# Nanobody substitutions against a maltose acetyltransferase domain-containing protein

The target is a maltose acetyltransferase domain-containing protein from Eubacteriales.

Target sequence: MNTLDIMKHPAAYVSGYENTPTEEQNRAKQLCWEYNRTAPNEQEKRRSILQTLLGTCSPMTGIEPDFHCDYGFNIHTHGLAVINYNCVILDTSPVNIDVSR

Starting nanobody, numbered sequentially: QVQLVESGGGLVQAGGSLRLSCAASGSISNILAMGWYRQAPGKQRELVAVISSEGLTDYADSVEGRSTISSDNAKNTVYLQLSSLKPEDTAVYYCNATKLIDPRHRDLYPYWGQGTQVTVSS

Here is the predicted structure of the unmutated complex.
């Protein structure tokens, strides 16, 4: 959503936009790739990656690999948030996750 | 299967404090987290505070700095201390306990209390 808002606004800022979605997508791809190669006992490393990837990362966030997302910065977890195996989140707008089913 | 008993709600003046309690009983093994949610008229239920079985906490922005969640694991009870109360804090507060029901798939099941009314007058 923030990227779309920027794109709707003054032409004086257009020169910065053409690289922003690609850079953030490549960042998310790299972080997800690293995440998906962690061993189950590497919980500290998993938490560090999620704190870097997600826009908001609750201390009680758990994500079972494999995980994929477009950007990461639009994903916000709150409280006990559990994302199960093989989830893909296309976070072109904000996604808020709390109390998993 | 899990019963949650809330207490401590009521009417309070703005600037005051309340302490909410929630005791869990029944099949309480594998409860991963307990906490509090609230719902004001015409609004969606929102997280207030949550504490994990390992003592990690998370708070909504709207109450951070004026709330404290704590637990007494021997009594399977969690407490929410709210201070500097505002009329905007008026809501039904629900206790939640979330249980791990299938560790192979990390399946979680939330249990809810019946709620306790907190009313903050100006």
């Amino acid at each position: 959503m923030n990227t779309l808002d920027i794109m709707k606004h003054p032409a004086a800022y257009v020169s910065g936009y053409e690289n922003t979605p690609t850079e953030e997508q490549n960042r998310a791809k790299q972080l997800c790739w690293e995440y998906n190669r962690t061993a189950p006992n590497e919980q500290e490393k998993r938490r560090s990656i999620l704190q870097t990837l997600l826009g908001t990362c609750s201390p009680m966030t758990g994500i079972e690999p494999d995980f994929h997302c477009d950007y990461g910065f639009n994903i916000h977890t709150h409280g006990l948030a559990v994302i199960n195996y093989n989830c893909v989140i296309l976070d072109t707008s904000p996604v808020n996750i709390d109390v998993s089913r | 299967q899990v019963q949650l008993v809330e207490s401590g709600g009521g009417l309070v003046q703005a600037g005051g404090s309340l302490r909410l309690s929630c005791a869990a009983s029944g099949s309480i093994s594998n409860i991963l987290a307990m906490g509090w949610y609230r719902q004001a008229p015409g609004k969606q239920r929102e997280l207030v505070a949550v504490i994990s079985s390992e003592g990690l906490t998370d708070y909504a922005d709207s109450v951070e700095g004026r709330s404290t969640i704590s637990s007494d694991n021997a009594k399977n009870t969690v407490y929410l201390q709210l201070s500097s109360l505002k009329p905007e804090d008026t809501a039904v507060y629900y206790c939640n306990a979330t249980k791990l029901i299938d560790p192979r798939h990390r399946d979680l099941y939330p249990y809810w209390g019946q709620g306790t009314q907190v009313t903050v007058s100006s």

Every structure and effect described here is computed rather than measured.

## Isoleucine in place of Thr57

Isoleucine in place of Thr57 likely favors complex formation. Both side chains only graze the target's Pro59 and Met60 from CDR2, so the benefit may be indirect: the binder's Leu32 now rests against target Leu80. This design becomes the current lead.

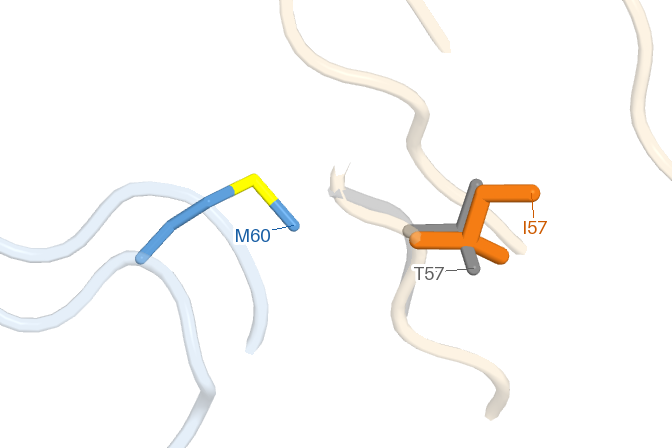
Isoleucine (orange) in place of Thr57 (gray), near the target's Met60 (blue). Each close-up shows one of several predicted models, with close polar atoms joined by dashes; the text follows the consensus of the predictions, so the two can differ.

## Lysine in place of Arg106, phenylalanine in place of Leu108

Together, these CDR3 substitutions greatly boost predicted affinity. Lysine keeps arginine's salt bridge to target Glu64 and its contact with Val82, and adds Asn84. Phenylalanine extends leucine's coverage of target Leu80 and Val82 to Val99, plausibly fitting this hydrophobic patch better. The binder's Tyr37 also trades target Val99 for Arg101 and a hydrogen bond to Asp98. Credit cannot be divided, and both substitutions join Ile57 in the current lead.

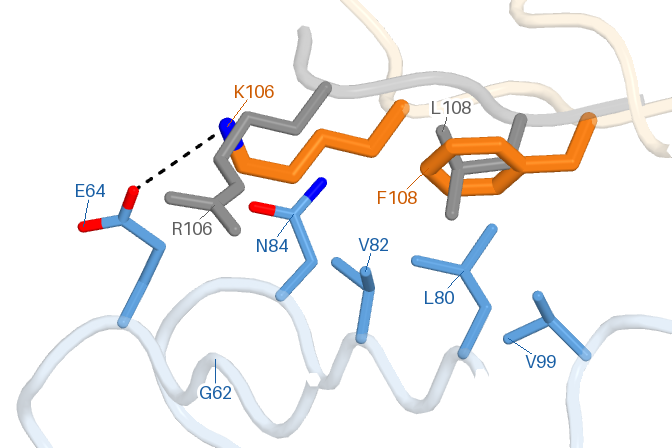
Lysine in place of Arg106 and phenylalanine in place of Leu108, with target Glu64, Leu80, Val82, Asn84 and Val99.

## Aspartate in place of Thr98, methionine in place of Phe108

This variant is predicted to bind far less tightly than the current lead. Aspartate retains threonine's contact with target Leu80 and hydrogen bond to Ser100, but methionine only brushes Leu80, where the ring covered Leu80, Val82 and Val99. Lost packing and a new charge beside leucine could both contribute.

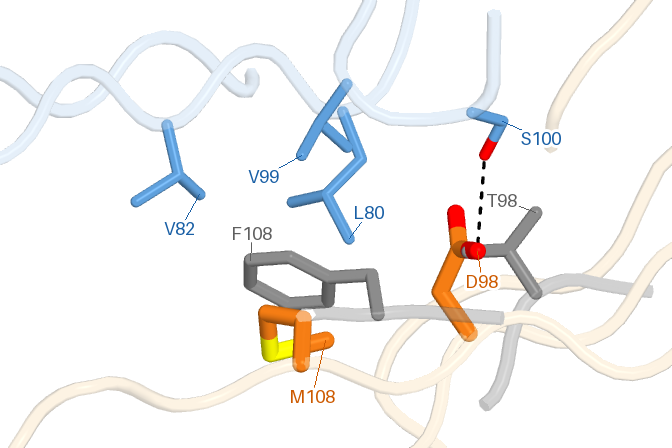
Aspartate in place of Thr98 and methionine in place of Phe108, with target Leu80, Val82, Val99 and Ser100.

## Arginine in place of Lys106, asparagine in place of Pro110

This pair likely disfavors complex formation, and strongly. Arginine preserves the salt bridge to target Glu64 but loses Val82. Asparagine, in CDR3, touches target Ser100 as proline did and adds a hydrogen bond to the Val99 backbone, while the binder's Thr98 loses its bond to Ser100. These modest exchanges hardly explain so large a drop.

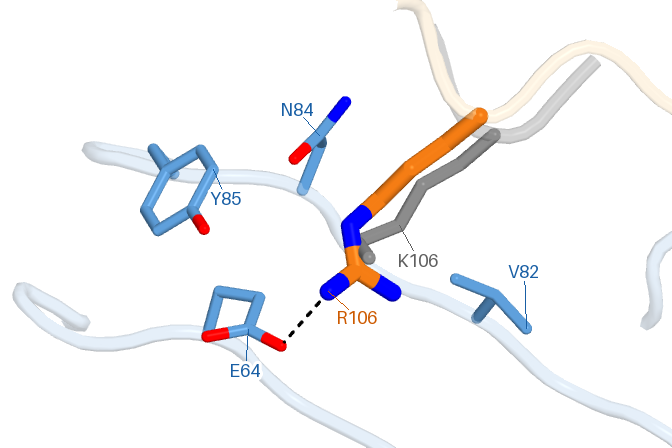
Arginine in place of Lys106, with target Glu64, Val82 and Asn84.

## Phenylalanine in place of Leu56, tyrosine in place of Lys106

These substitutions severely compromise predicted affinity, and no reliable complex emerges. In the current lead, Leu56 of CDR2 lies against target Pro59 and Met60, while Lys106 pairs with target Glu64. Tyrosine cannot supply that positive charge, and either ring might crowd its site.

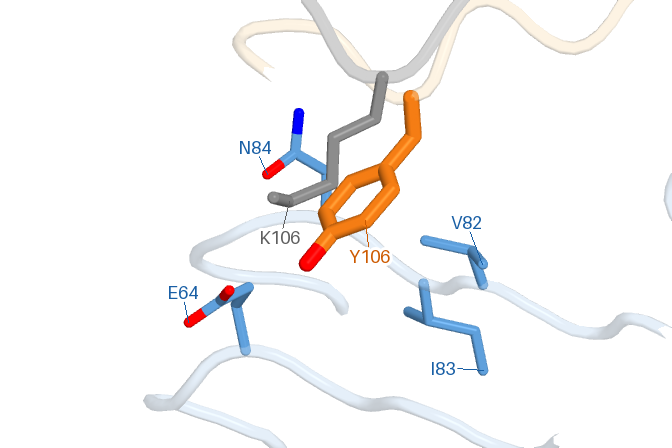
Tyrosine in place of Lys106, overlaid on the earlier pose, with target Glu64, Val82 and Asn84.

## Glutamine in place of Glu54, glutamate in place of Asp58

This CDR2 variant is expected to bind much less tightly than the current lead, and its placement is uncertain. Glu54 has no consistent target contact, whereas Asp58 fits against target Ser58, Pro59 and Gly79 and hydrogen-bonds to the Gly79 backbone. Glutamate's extra length is the likelier problem, though this design does not isolate it.

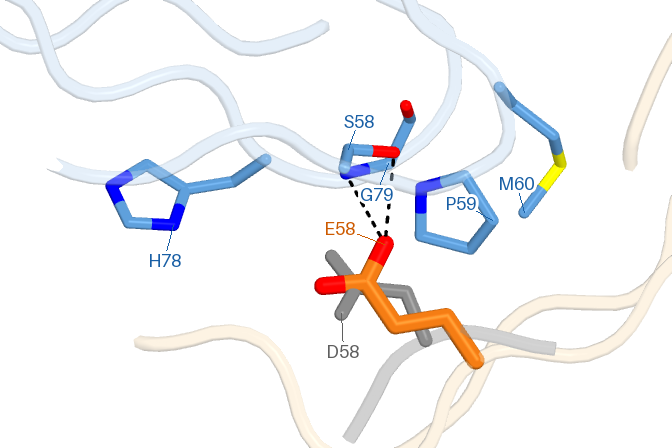
Glutamate in place of Asp58, with target Ser58, Pro59 and Gly79.

## Leucine in place of Asn96

Leucine at the base of CDR3 likely disfavors complex formation by a wide margin. Asparagine only skims target Ser100, and leucine makes no stable contact. Yet the binder shifts, its framework residues Tyr37 and Arg45 losing target Arg101 and Leu47 losing target His78. Asn96 may help shape the binding surface.

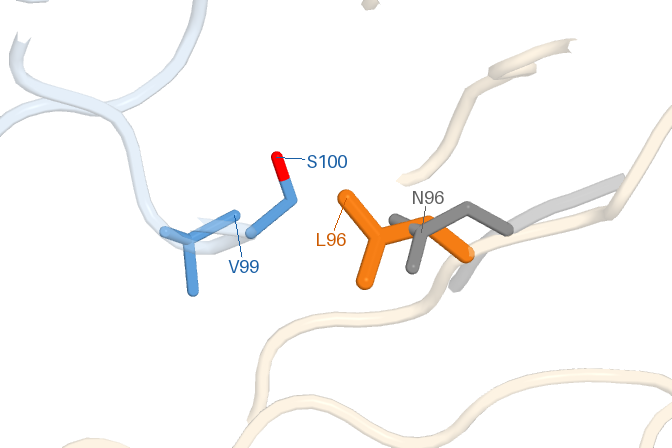
Leucine in place of Asn96, near target Val99 and Ser100.

## Glutamate in place of Asp58, aspartate in place of Phe108

The double substitution sharply reduces predicted affinity, leaving no dependable binding geometry. Glutamate may overshoot the backbone of target Gly79, and aspartate puts a small charged group where a ring covered target Leu80, Val82 and Val99. Either could be enough.

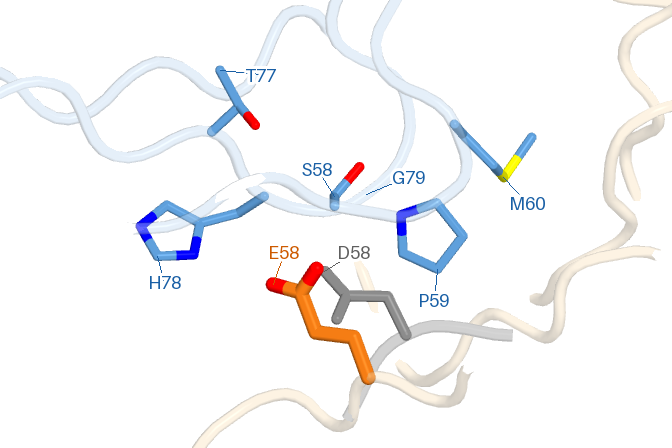
Glutamate in place of Asp58, with target Ser58, Pro59, His78 and Gly79.

## Arginine in place of Ser52

With this substitution alone, the nanobody is predicted to bind far less tightly than the current lead. Serine sits against target Met60 from CDR2, while the arginine variant cannot be placed with confidence. A long, charged side chain probably has no room there.

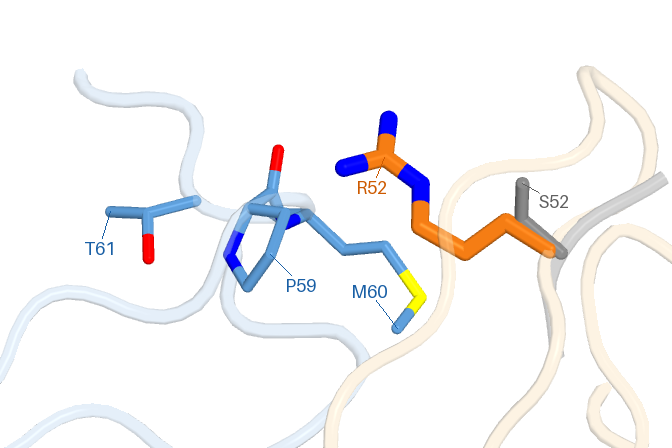
Arginine in place of Ser52, overlaid on the earlier pose, with target Pro59, Met60 and Thr61.

## Asparagine in place of Asp58

Asparagine here likely disfavors complex formation heavily. It keeps target Pro59 and the hydrogen bond to the Gly79 backbone, but loses target Ser58. The binder also moves, breaking the backbone hydrogen bond from its Arg45 to target Arg101. Since the two side chains are similar in size, the carboxylate itself seems important, even without an evident salt bridge.

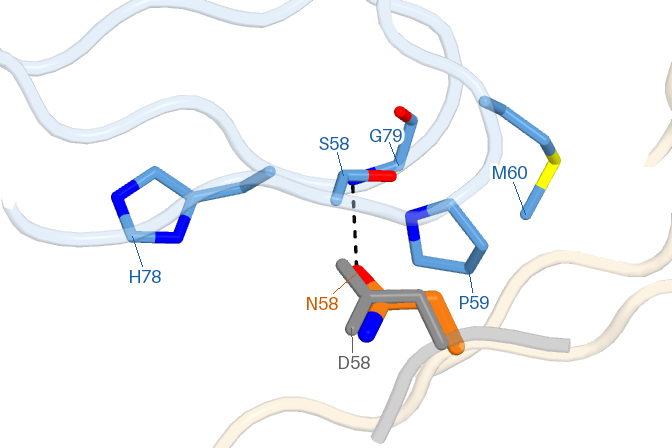
Asparagine in place of Asp58, with target Ser58, Pro59 and Gly79.

## Glycine in place of Asp58, asparagine in place of Thr98

These substitutions badly compromise predicted affinity and yield no trustworthy pose. Glycine removes the side chain that meets target Ser58, Pro59 and Gly79, while asparagine lacks the methyl group threonine can offer target Leu80. Their separate costs are unknown.

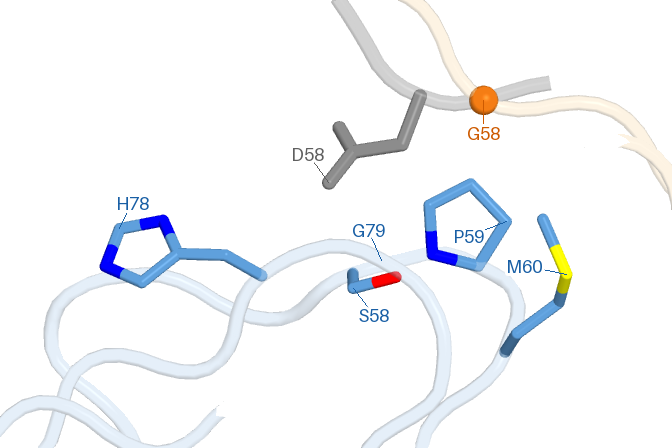
Glycine in place of Asp58, with target Ser58, Pro59 and Gly79.

## Aspartate in place of Thr98, asparagine in place of Lys106

This variant is expected to bind much less tightly than the current lead. Aspartate keeps target Leu80 and Ser100 and adds Val99. Asparagine retains target Val82 and hydrogen-bonds to Asn84, but gives up the Glu64 salt bridge. That loss is a plausible cause, although binder contacts with target Arg101 and Pro59 also drop away.

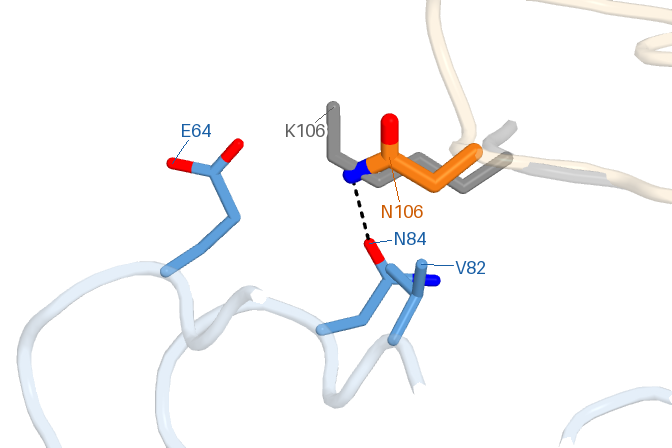
Asparagine in place of Lys106, with target Glu64, Val82 and Asn84.

## Arginine in place of Phe108

Arginine at this position likely disfavors complex formation severely, and no convincing arrangement is found. Target Leu80, Val82 and Val99 suit phenylalanine's nonpolar ring and offer nothing to neutralize a charge. This single substitution supports the idea that the patch needs a hydrophobic partner.

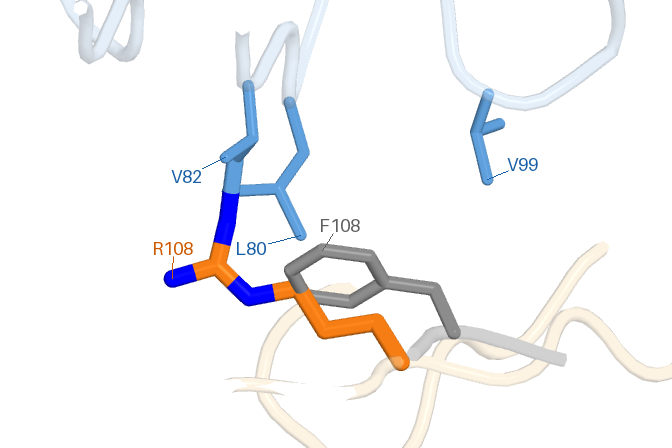
Arginine in place of Phe108, with target Leu80, Val82 and Val99.

## Aspartate in place of Leu56, arginine in place of Asn96

The pair causes a large fall in predicted affinity. Aspartate keeps target Pro59 but loses Met60, a more natural partner for leucine. Arginine reaches target Val99 and Ser100, where asparagine scarcely touched, while the binder's Thr98 loses its hydrogen bond to Ser100. Both new charges may be poorly accommodated.

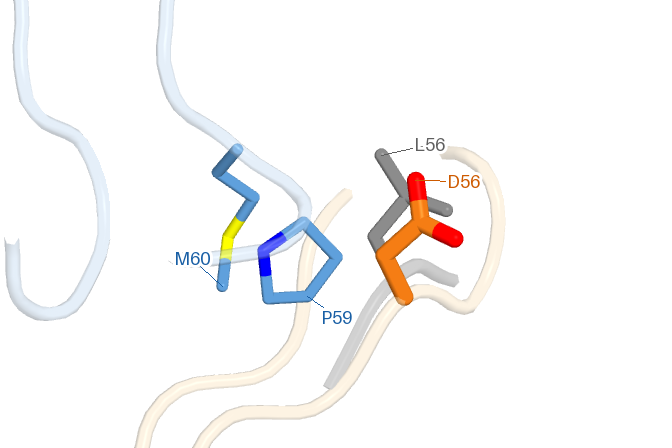
Aspartate in place of Leu56, with target Pro59 and Met60.

## Threonine in place of Pro110

This variant is predicted to bind about as tightly as the current lead. Threonine meets target Ser100 as proline does. The binder's Asn96 gains a hydrogen bond to the Ser100 backbone and its Trp112 reaches target Arg101, while its Tyr37 loses Ser100. Proline's rigidity seems dispensable, but the current lead keeps Pro110.

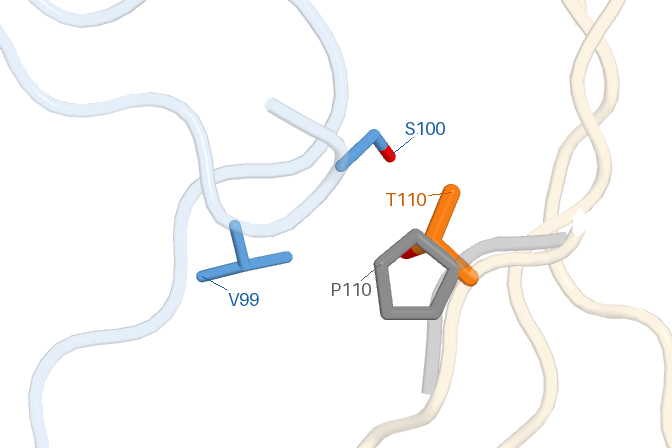
Threonine in place of Pro110, near target Val99 and Ser100.

## Leucine in place of His105, phenylalanine in place of Lys106

This CDR3 pair likely disfavors complex formation to a large degree. Leucine, like histidine, makes only glancing contact around target Asn84. Phenylalanine spreads onto target Gly62, Ile83 and Tyr85, and its backbone hydrogen-bonds to Asn84. However, the Glu64 salt bridge disappears and the binder's Phe108 loses target Leu80, which the broader contact apparently cannot offset.

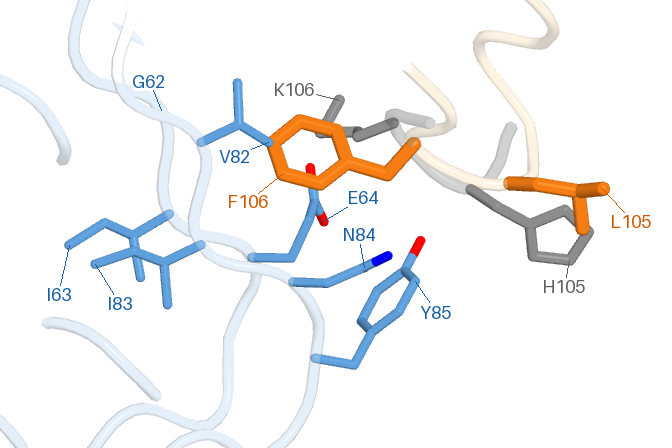
Phenylalanine in place of Lys106 and leucine in place of His105, with the old binder overlaid on the new pose, beside target Glu64, Val82, Asn84 and Tyr85.

## Leucine in place of Val50

This CDR2 substitution compromises predicted affinity. Leucine keeps valine's contacts with target Met60 and Gly79 and adds Leu80, so contacts alone do not explain the decline. Compact valine may simply fit better.

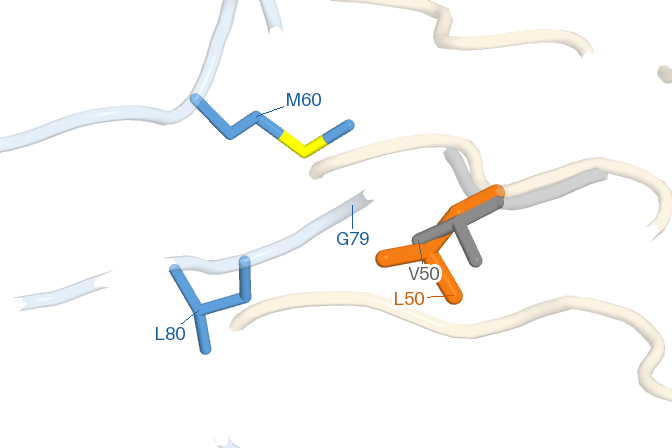
Leucine in place of Val50, with target Met60, Gly79 and Leu80.

## What this target wants from a binder

The best design carries Ile57, Lys106 and Phe108. It has a confidently modelled interface and is predicted to bind far better than the starting nanobody.

Final sequence: QVQLVESGGGLVQAGGSLRLSCAASGSISNILAMGWYRQAPGKQRELVAVISSEGLIDYADSVEGRSTISSDNAKNTVYLQLSSLKPEDTAVYYCNATKLIDPRHKDFYPYWGQGTQVTVSS

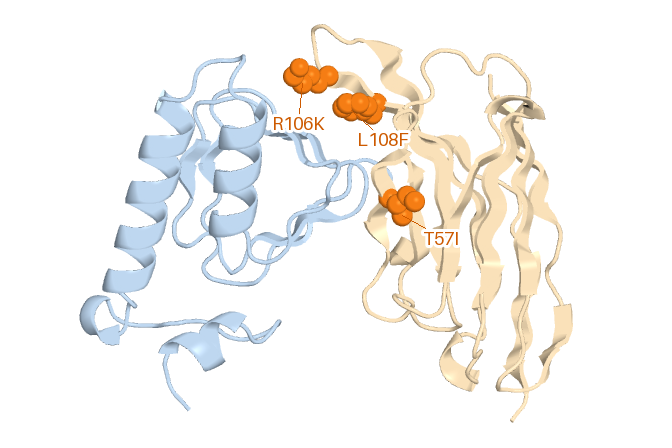
The final complex, with the target pale blue, the binder pale orange and the substituted side chains as orange spheres.

In CDR3, the predictions favor a large hydrophobic side chain, phenylalanine, at 108 over target Leu80, Val82 and Val99, and lysine at 106 beside target Glu64. They also favor keeping Asn96 and Thr98 near target Ser100, while 110 accepts proline or threonine. Lys106 and Thr98 are less certain, since they only change alongside other substitutions.

In CDR2, the predictions favor Asp58 at the backbone of target Gly79, compact Val50 and Ser52 against target Met60, and nonpolar Leu56 and Ile57. The binder's framework completes the modelled interface, with Tyr37 at target Asp98, Arg45 at target Arg101 and Leu47 at target His78.

The predictions argue against charge at 108, added bulk at 50 or 52, and even a conservative replacement of Asp58. Extra contacts alone are no reason to expect tighter binding, particularly when they displace a salt bridge or existing hydrophobic packing.